The target is a UpxY family transcription antiterminator from a Bacteroidales bacterium.

Target sequence: MPALQSLTNNKSGERRWYVARVGSCQEKKVAAGLAGRGVEHYLPVRREVRRWSDRRKVIDALVLPRYIFLHCTDTERLEVLSSDPKIRGFLSMDGVPSVVRDSEMEAFRRMVEQGSGVSVTSEPLAPGDRVRVLDGPLTGLECELVSVGAGRCLAVRLGLLGTATMDLDIQTVEKI

Starting minibinder sequence: MSRRMRKALREAKKIQKELVREKEKEGYAVLPKLKMVDEPDEQFVDIFLYLTDKKTGEKEIKQYILRPPPQ

The two are predicted to dock like this:
């Protein structure tokens, strides 16, 4: 017997960051569609320089294949979901869509813009201290400092998707 | 489309009609929509009901997910 699930709507008109799962290799097409609808979104990409024969090529490599973030109301989220076949759904638990805090999304965007070293893991990471980065290109960033293996990482929580981490290499941080 | 998903789609259409009747009895004008997700790692049918409350004119969207049984 097929199982039917009824999903709970958030009636707030507040815009929130939701996590959309999309078809493989359709991330940039979904982003273009969202832009055409005037829906704020974030598709995290890292610029990479690749050698191709005796030439160089700059590409936008996806940090998160199959995912894109939407900043919208719950009604807009459902309108997009119902009208774009390339969007498979939104990460949810018990019928409640996962939300990423605005501050976490801003921190994540800054981490990605700094280039290499950002990874996203679905593996649970124990909570760490809240810290502020004191030097380098991420000066002023507030995030978690967590242990990953033998090392320490700057971390931001991306809801049900998991945790974005960047090795704490040369940065100085202070507990806050 | 697999036999499993064809069956799920037929059931979703049946359920959608029932849900529309229920919402109309509750005083809504209803515009239904189906969306099938048929991927190797994810198979289900979304049922959307675009509701307009006939008394207030207020609008909302309800979402239901119909999942076929595991193979």
């Amino acid at each position: 017997m097929p199982a039917l699930q009824s999903l709970t709507n958030n009636k707030s008109g507040e815009r929130r960051w939701y996590v959309a799962r999309v078809g493989s290799c359709q991330e940039k097409k979904v982003a273009a569609g969202l832009a055409g609808r005037g829906v704020e979104h974030y598709l995290p990409v890292r610029r990479e320089v690749r050698r191709w024969s005796d030439r160089r090529k700059v590409i936008d490599a996806l940090v998160l294949p199959r995912y894109i973030f939407l900043h919208c109301t719950d009604t807009e989220r459902l309108e997009v979901l119902s009208s774009d076949p390339k969007i498979r759904g939104f990460l949810s638990m018990d019928g409640v869509p996962s939300v990423v805090r605005d501050s976490e999304m801003e921190a994540f965007r800054r981490m990605v813009e700094q280039g290499s070293g950002v990874s996203v893991t679905s593996e649970p990471l124990a909570p760490g201290d809240r810290v502020r980065v004191l030097d380098g290109p991420l000066t002023g960033l507030e995030c978690e400092l967590v242990s990953v293996g033998a090392g320490r990482c700057l971390a931001v929580r991306l809801g049900l998707l998991g945790t974005a981490t960047m090795d704490l290499d040369i940065q100085t941080v202070e507990k806050i | 489309m697999s036999r499993r998903m064809r069956k799920a789609l037929r059931e979703a259409k049946k359920i959608q009609k029932e849900l529309v009747r229920e919402k109309e009895k509750e005083g809504y004008a209803v515009l239904p929509k189906l969306k099938m997700v048929d991927e190797p790692d994810e198979q289900f049918v979304d049922i959307f009901l675009y509701l307009t409350d006939k008394k207030t004119g207020e609008k909302e969207i309800k979402q239901y997910i119909l999942r076929p049984p595991p193979q």

Nothing here was measured: the structures were predicted, and every statement about binding was inferred from them.

## Round 1: Ile61→Thr

Binder Ile61, in the third strand, packed against Leu78 and Glu79 of a target helix and made a backbone hydrogen bond to target Asn9. Replacing it with threonine brought a large predicted loss, and the variant could not be placed confidently on the target. Threonine keeps isoleucine's branching but is smaller and polar, so it probably covered Leu78 poorly.

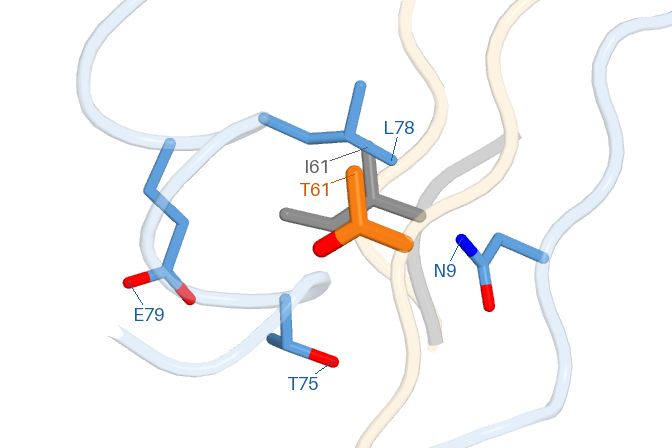
Ile61→Thr beside target Asn9, Leu78 and Glu79, with the old side chain in gray, the new one in orange and target residues in blue. Dashes in these pictures mark polar contacts in a single prediction; a bond that most other predictions lack is treated as absent in the text.

## Round 2: Phe44→His

Phe44, in the binder's second strand, only grazed target Arg88. With histidine there, computed binding went up, and this variant became the parent sequence. His44 was just as marginal a contact, and binder Glu42 even lost its salt bridge to target Arg21, so the contacts did not explain the gain.

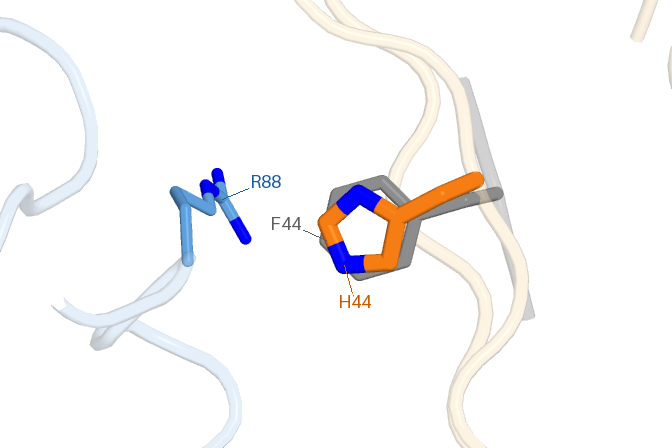
Phe44→His near target Arg88.

## Round 3: Phe48→Arg

Further along that strand, binder Phe48 lay against target Leu81 and Ser82. Changing it to arginine sent computed binding sharply down and left no reliable pose. The ring had presumably provided a nonpolar cover for Leu81 that a flexible, charged side chain could not supply.

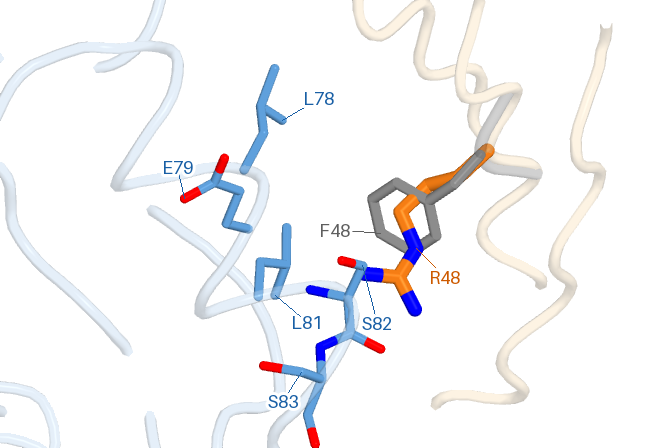
Phe48→Arg overlaid on the parent's pose, near target Leu78, Leu81 and Ser82.

## Round 4: Tyr50→Phe

This edit removed the hydroxyl from binder Tyr50, a second-strand residue that hydrogen-bonded to target Ser82. The result was a predicted gain, and Phe50 was carried forward. The new ring made only glancing contact with Ser82. Perhaps the hydrogen bond had not repaid the cost of stripping water from the hydroxyl, though the contacts alone gave no clear reason.

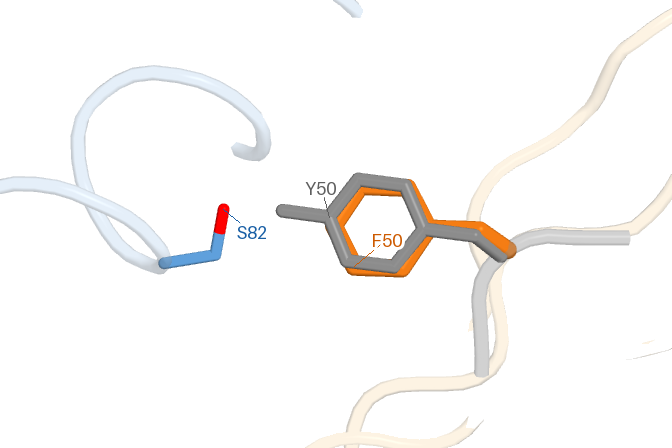
Tyr50→Phe next to target Ser82.

## Round 5: Lys33→Leu, Phe48→Trp, Ile61→Lys

All three binder residues faced the same target helix: Lys33, in the first strand, hydrogen-bonded to the backbone of Ser82, while Phe48 and Ile61 packed along Leu78, Glu79, Leu81 and Ser82. Together the edits caused a large predicted loss, with no dependable placement of the binder. Leucine removed a hydrogen-bond donor, tryptophan added bulk and lysine brought charge to a nonpolar contact; any could have been responsible.

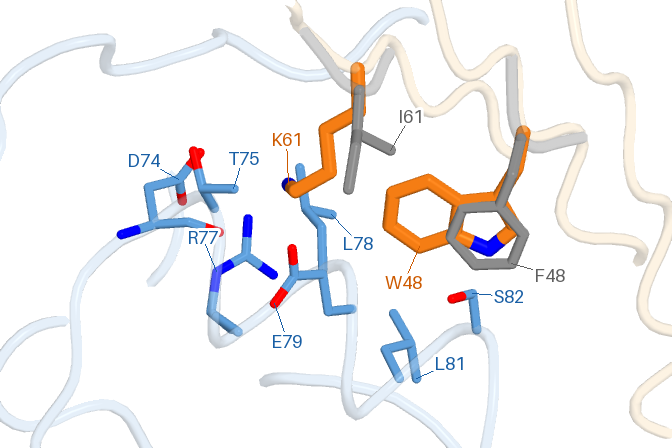
Ile61→Lys and Phe48→Trp overlaid on the parent's pose, near target Leu78, Glu79, Leu81 and Ser82.

## Round 6: Ile61→Phe

Here binder Ile61, the partner of target Leu78 and Glu79, became a larger hydrophobic residue. Computed binding fell steeply. Phe61 kept the backbone bond to target Asn9 but lost both packing contacts, and new contacts from binder Phe50 to target Glu79 and binder Tyr64 to target Leu4 did not compensate. Taken with threonine, this suggested that the site needed isoleucine's shape as well as its hydrophobicity.

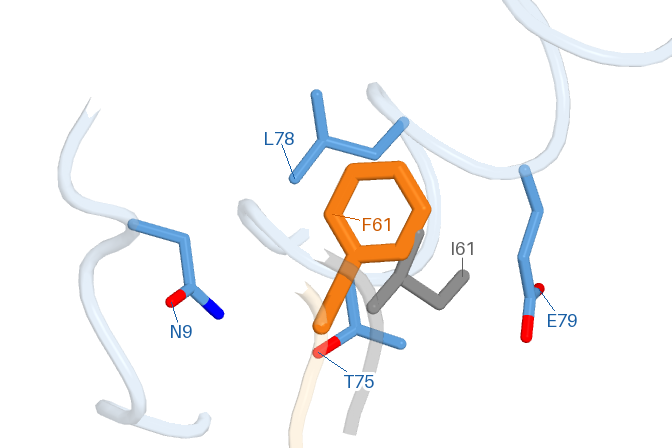
Ile61→Phe with target Asn9, Thr75, Leu78 and Glu79.

## Round 7: Ala8→Leu, Glu39→Asp, Arg67→Thr

Ala8, in the binder's helix, scarcely reached target Pro2. First-strand Glu39 packed and formed a salt bridge with target Arg88, and third-strand Arg67 paired backbone to backbone with target Ala3. The combination gave a predicted gain and became the parent sequence.

Leu8 now packed on Pro2, while binder Glu11 lost that contact. Asp39 bridged both target Arg21 and Arg88, and binder Glu42 packed against Arg21 and recovered its salt bridge. Thr67 kept the strand pairing and added a hydrogen bond to the Ala3 backbone. Each change looked plausibly helpful, but none was tested alone.

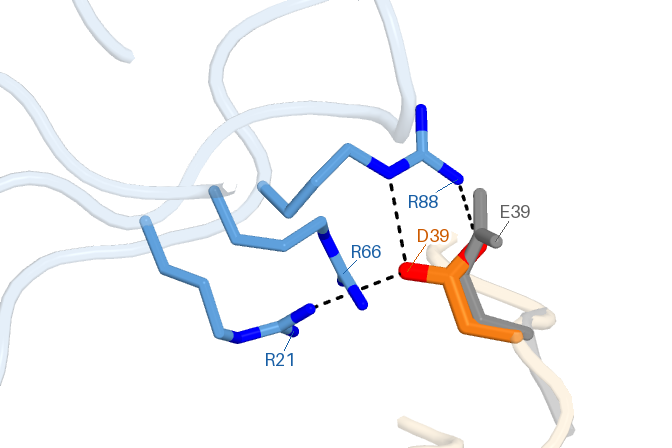
Glu39→Asp among target Arg21, Arg66 and Arg88.

## Round 8: Lys35→Ile, Gln63→Pro, Leu66→Tyr

Binder Lys35 hydrogen-bonded to the backbone of target Leu81, Asp84 and Ile87, where the helix ends. In the third strand, Gln63 paired with the backbone of target Leu7 and packed on Leu7 and Leu78, while Leu66 rested on target Pro2 and Leu4. The predicted loss was large, and the pose became uncertain. Isoleucine cannot cap backbone carbonyls as lysine can, proline lacks the amide hydrogen used in strand pairing, and tyrosine may have been too bulky. Their contributions could not be separated.

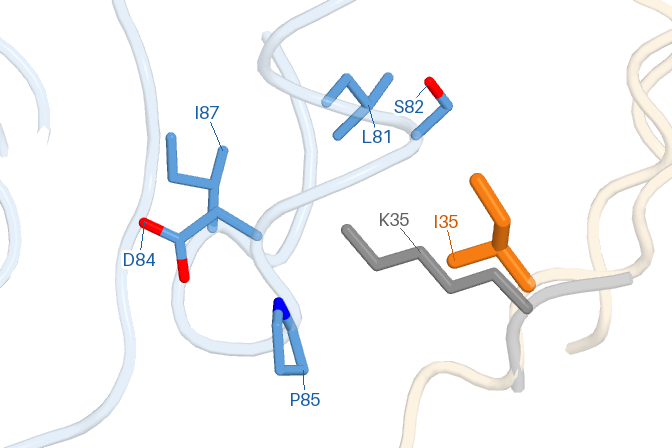
Lys35→Ile overlaid on the parent's pose, near target Leu81, Asp84 and Ile87.

## Round 9: Phe50→Tyr, Gln63→Arg, Ile65→Arg

Binder Phe50 brushed target Ser82, Gln63 touched target Leu7 and Leu78, and Ile65 packed on Leu7 while pairing with the backbone of target Gln5. With all three changed, computed binding went down a long way.

Tyr50 restored the hydrogen bond to Ser82, and both arginines kept their backbone pairing and Leu7 contacts. However, Arg63 lost Leu78 and sat close to target Arg77, a likely source of repulsion. Binder Lys33, Val37 and Asp41 also lost contacts with target Ser82, Arg88 and Arg66, respectively. Undoing the gain from round 4 may have contributed too.

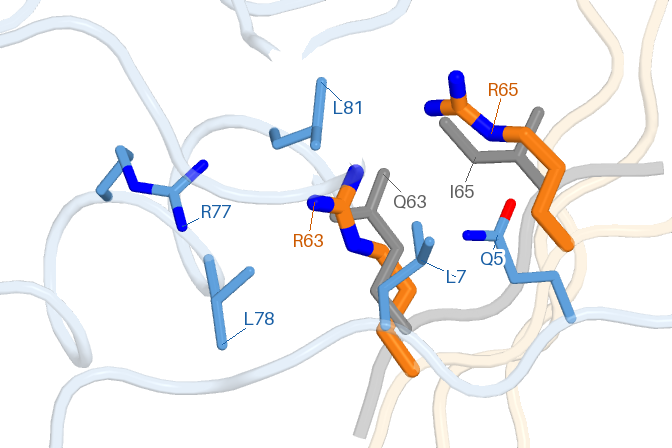
Gln63→Arg and Ile65→Arg near target Gln5, Leu7, Arg77 and Leu78.

## Round 10: Glu42→Asp

Binder Glu42, in the second strand, packed against target Arg21 and formed a salt bridge with it. Shortening it to aspartate left computed binding about level, so the parent sequence stayed. Asp42 kept both interactions, presumably because the flexible arginine could accommodate either length.

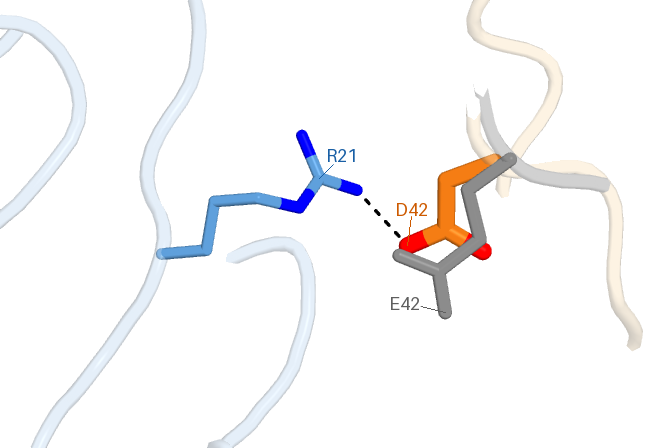
Glu42→Asp beside target Arg21.

## Round 11: Lys33→Gln, Phe48→His, Leu66→Trp

In the parent, binder Lys33 bonded to the target's Ser82 backbone, Phe48 covered target Leu81 and Ser82, and Leu66 contacted target Pro2 and Leu4. These edits produced a large predicted loss and no trustworthy pose. A more polar ring at 48 fitted the earlier suggestion that Leu81 needed nonpolar cover, but the lost charge at 33 or the bulk at 66 could also have mattered.

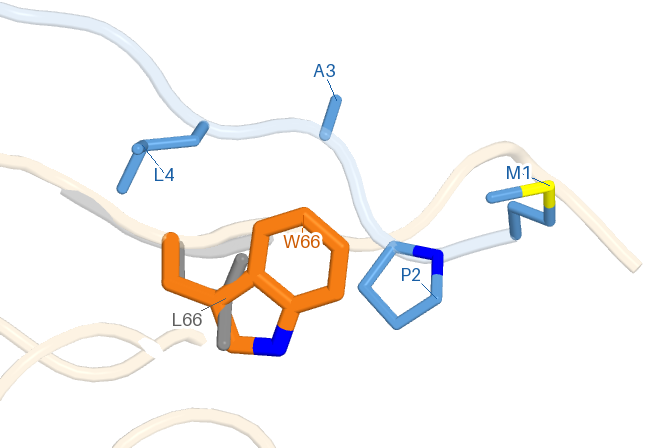
Leu66→Trp overlaid on the parent's pose, near target Pro2 and Leu4.

## Round 12: Glu60→Ser

Third-strand Glu60 of the binder lay against target Lys11 and made a salt bridge to it. Serine made no appreciable difference to computed binding and was not kept. It had no persistent target contact, suggesting that the bridge was worth little, as is common for charge pairs that water can reach.

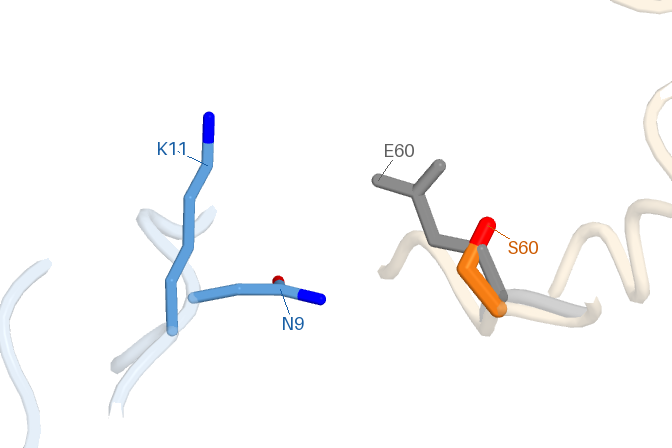
Glu60→Ser near target Asn9 and Lys11.

## Round 13: Ile15→Glu

Ile15 reached from the binder's helix to target Leu4. Computed binding held steady with glutamate in its place, and the parent sequence was retained. Glu15 hardly met Leu4, while binder Glu11 regained its contact with target Pro2. This hydrophobic contact seemed much less important than those at binder positions 48 and 61.

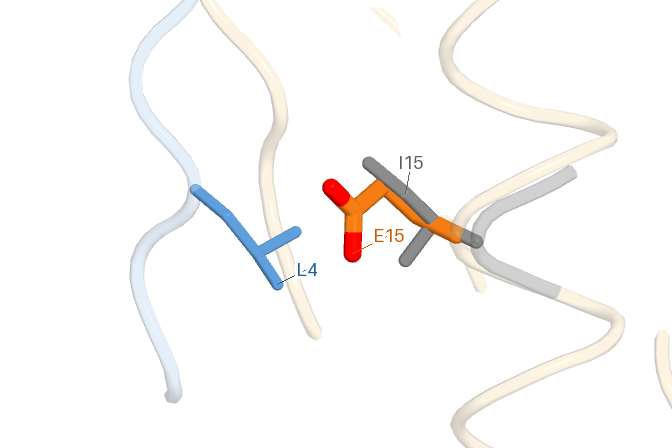
Ile15→Glu next to target Leu4.

## Round 14: Asp41→Glu

Asp41, in a binder loop, formed a salt bridge with target Arg66. Lengthening it to glutamate gave neither a predicted gain nor a loss, so aspartate stayed. Glu41 bridged to target Arg21 instead, and binder Glu42 stopped packing on that residue. The clustered arginines apparently offered interchangeable partners.

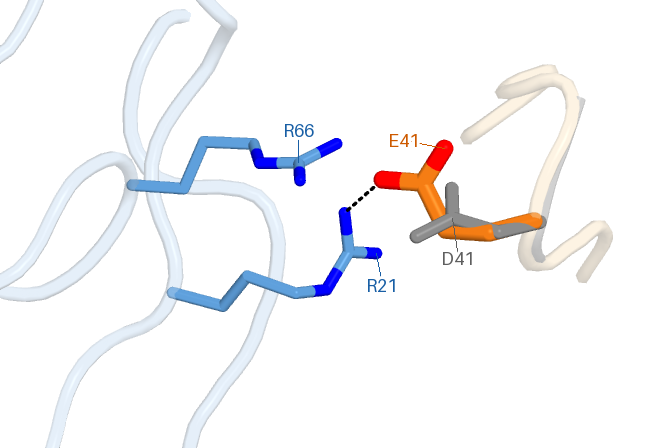
Asp41→Glu with target Arg21 and Arg66.

## Round 15: Ile65→Gln

Binder Ile65 paired with the backbone of target Gln5 and packed on target Leu7. The glutamine variant matched the parent in computed binding and did not replace it. The pairing survived, although the Leu7 contact and binder Thr67's extra bond to target Ala3 disappeared. The backbone therefore seemed to do most of the work here.

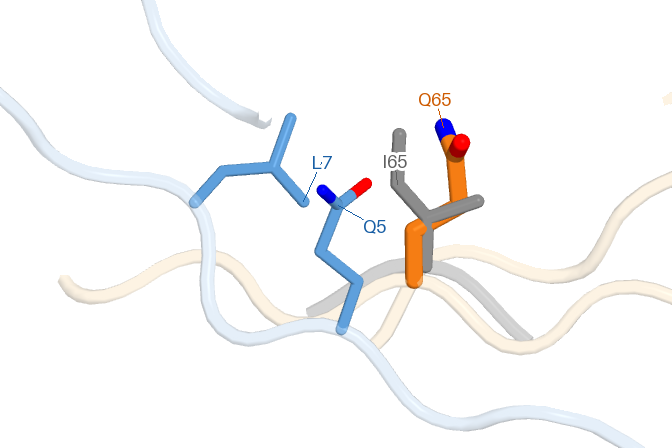
Ile65→Gln beside target Gln5 and Leu7.

## Round 16: Tyr64→Trp

Tyr64, in the binder's third strand, rested on target Ser6. Tryptophan left computed binding essentially unchanged and was not carried forward. The larger ring reached target Leu4 as well as Ser6, so there was evidently room, but the extra contact seemed to add little.

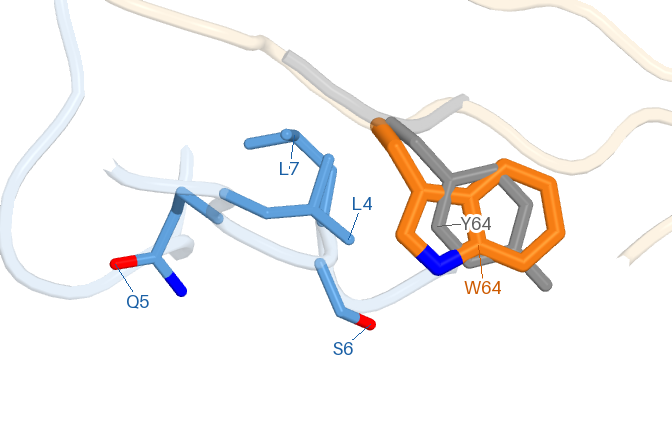
Tyr64→Trp along target Leu4, Gln5, Ser6 and Leu7.

## Round 17: Met36→Phe, Phe48→Asn, Glu60→Arg

Binder Met36, in the first strand, only skimmed target Arg88; Phe48 packed on target Leu81 and Ser82, and Glu60 bridged to target Lys11. Computed binding dropped heavily, and no convincing pose emerged. Losing Phe48 was a natural suspect, since every variant lacking it had fared this way. Still, Arg60 could have repelled Lys11, and the effect of Phe36 was unknown.

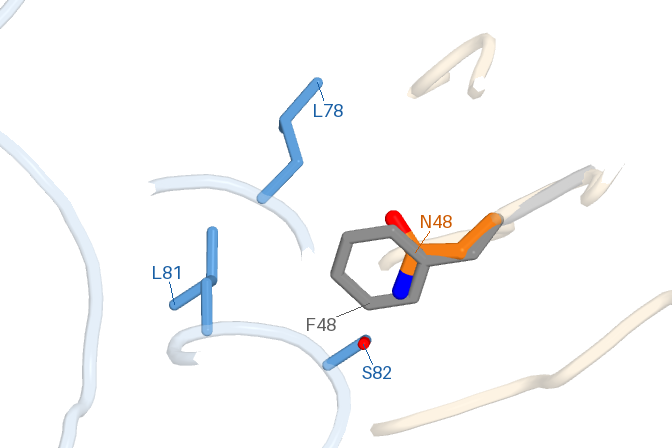
Phe48→Asn overlaid on the parent's pose, near target Leu78, Leu81 and Ser82.

## Round 18: Glu42→Leu

This edit removed the charge from binder Glu42, which packed and formed a salt bridge with target Arg21. Computed binding stayed about the same, as did the parent sequence. Leu42 packed against target Arg88 instead, and binder Asp39 also lost its bridge to Arg21. Those bridges appeared dispensable, or the new packing offset them.

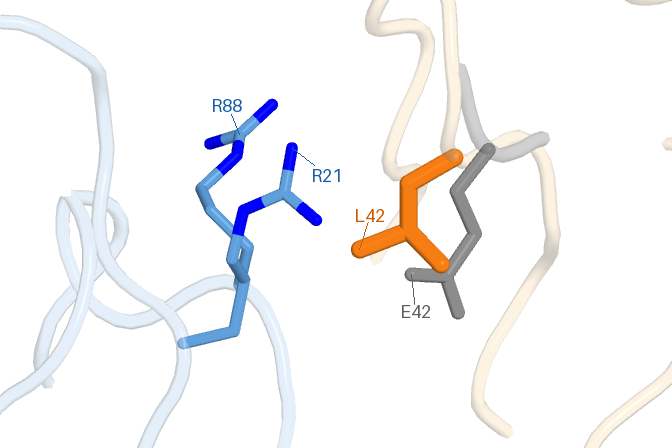
Glu42→Leu near target Arg21 and Arg88.

## What the predictions favor

The best design came from round 7 and carried Ala8→Leu, Glu39→Asp, Phe44→His, Tyr50→Phe and Arg67→Thr. It showed a large predicted gain over the start, with a confidently modelled interface.

Final minibinder sequence: MSRRMRKLLREAKKIQKELVREKEKEGYAVLPKLKMVDDPDEQHVDIFLFLTDKKTGEKEIKQYILTPPPQ

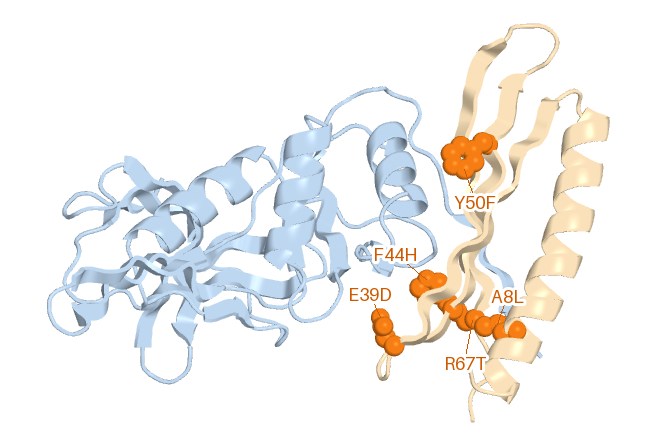
The final complex, with the target in pale blue, the binder in pale orange and side chains that differ from the start as orange spheres.

Above all, the predictions favored well-fitted nonpolar side chains against the target helix: binder Ile61 on Leu78 and Glu79, and Phe48 on Leu81 and Ser82. Nearby, phenylalanine was preferred to tyrosine at binder position 50. Lys33 and Lys35 supplied hydrogen bonds to the target backbone around the helix end and looked worth keeping, though they were changed only in combinations.

The models also consistently paired binder residues 63, 65 and 67 with the backbones of target Leu7, Gln5 and Ala3. The best design kept Gln63 and Leu66 along this strand, with Thr67 adding a hydrogen bond and Leu8 covering target Pro2. Acidic binder residues at 39, 41 and 42 complemented target Arg21, Arg66 and Arg88, but the exact pairings seemed flexible. Binder positions 15, 60, 64 and 65 each tolerated a substitution.

The predictions argued most directly against a smaller polar or bulky aromatic residue at binder position 61, and against arginine at 48. On the weaker evidence of combined edits, they also discouraged other replacements of Phe48, proline or positive charge at 63, and large aromatic rings at 66.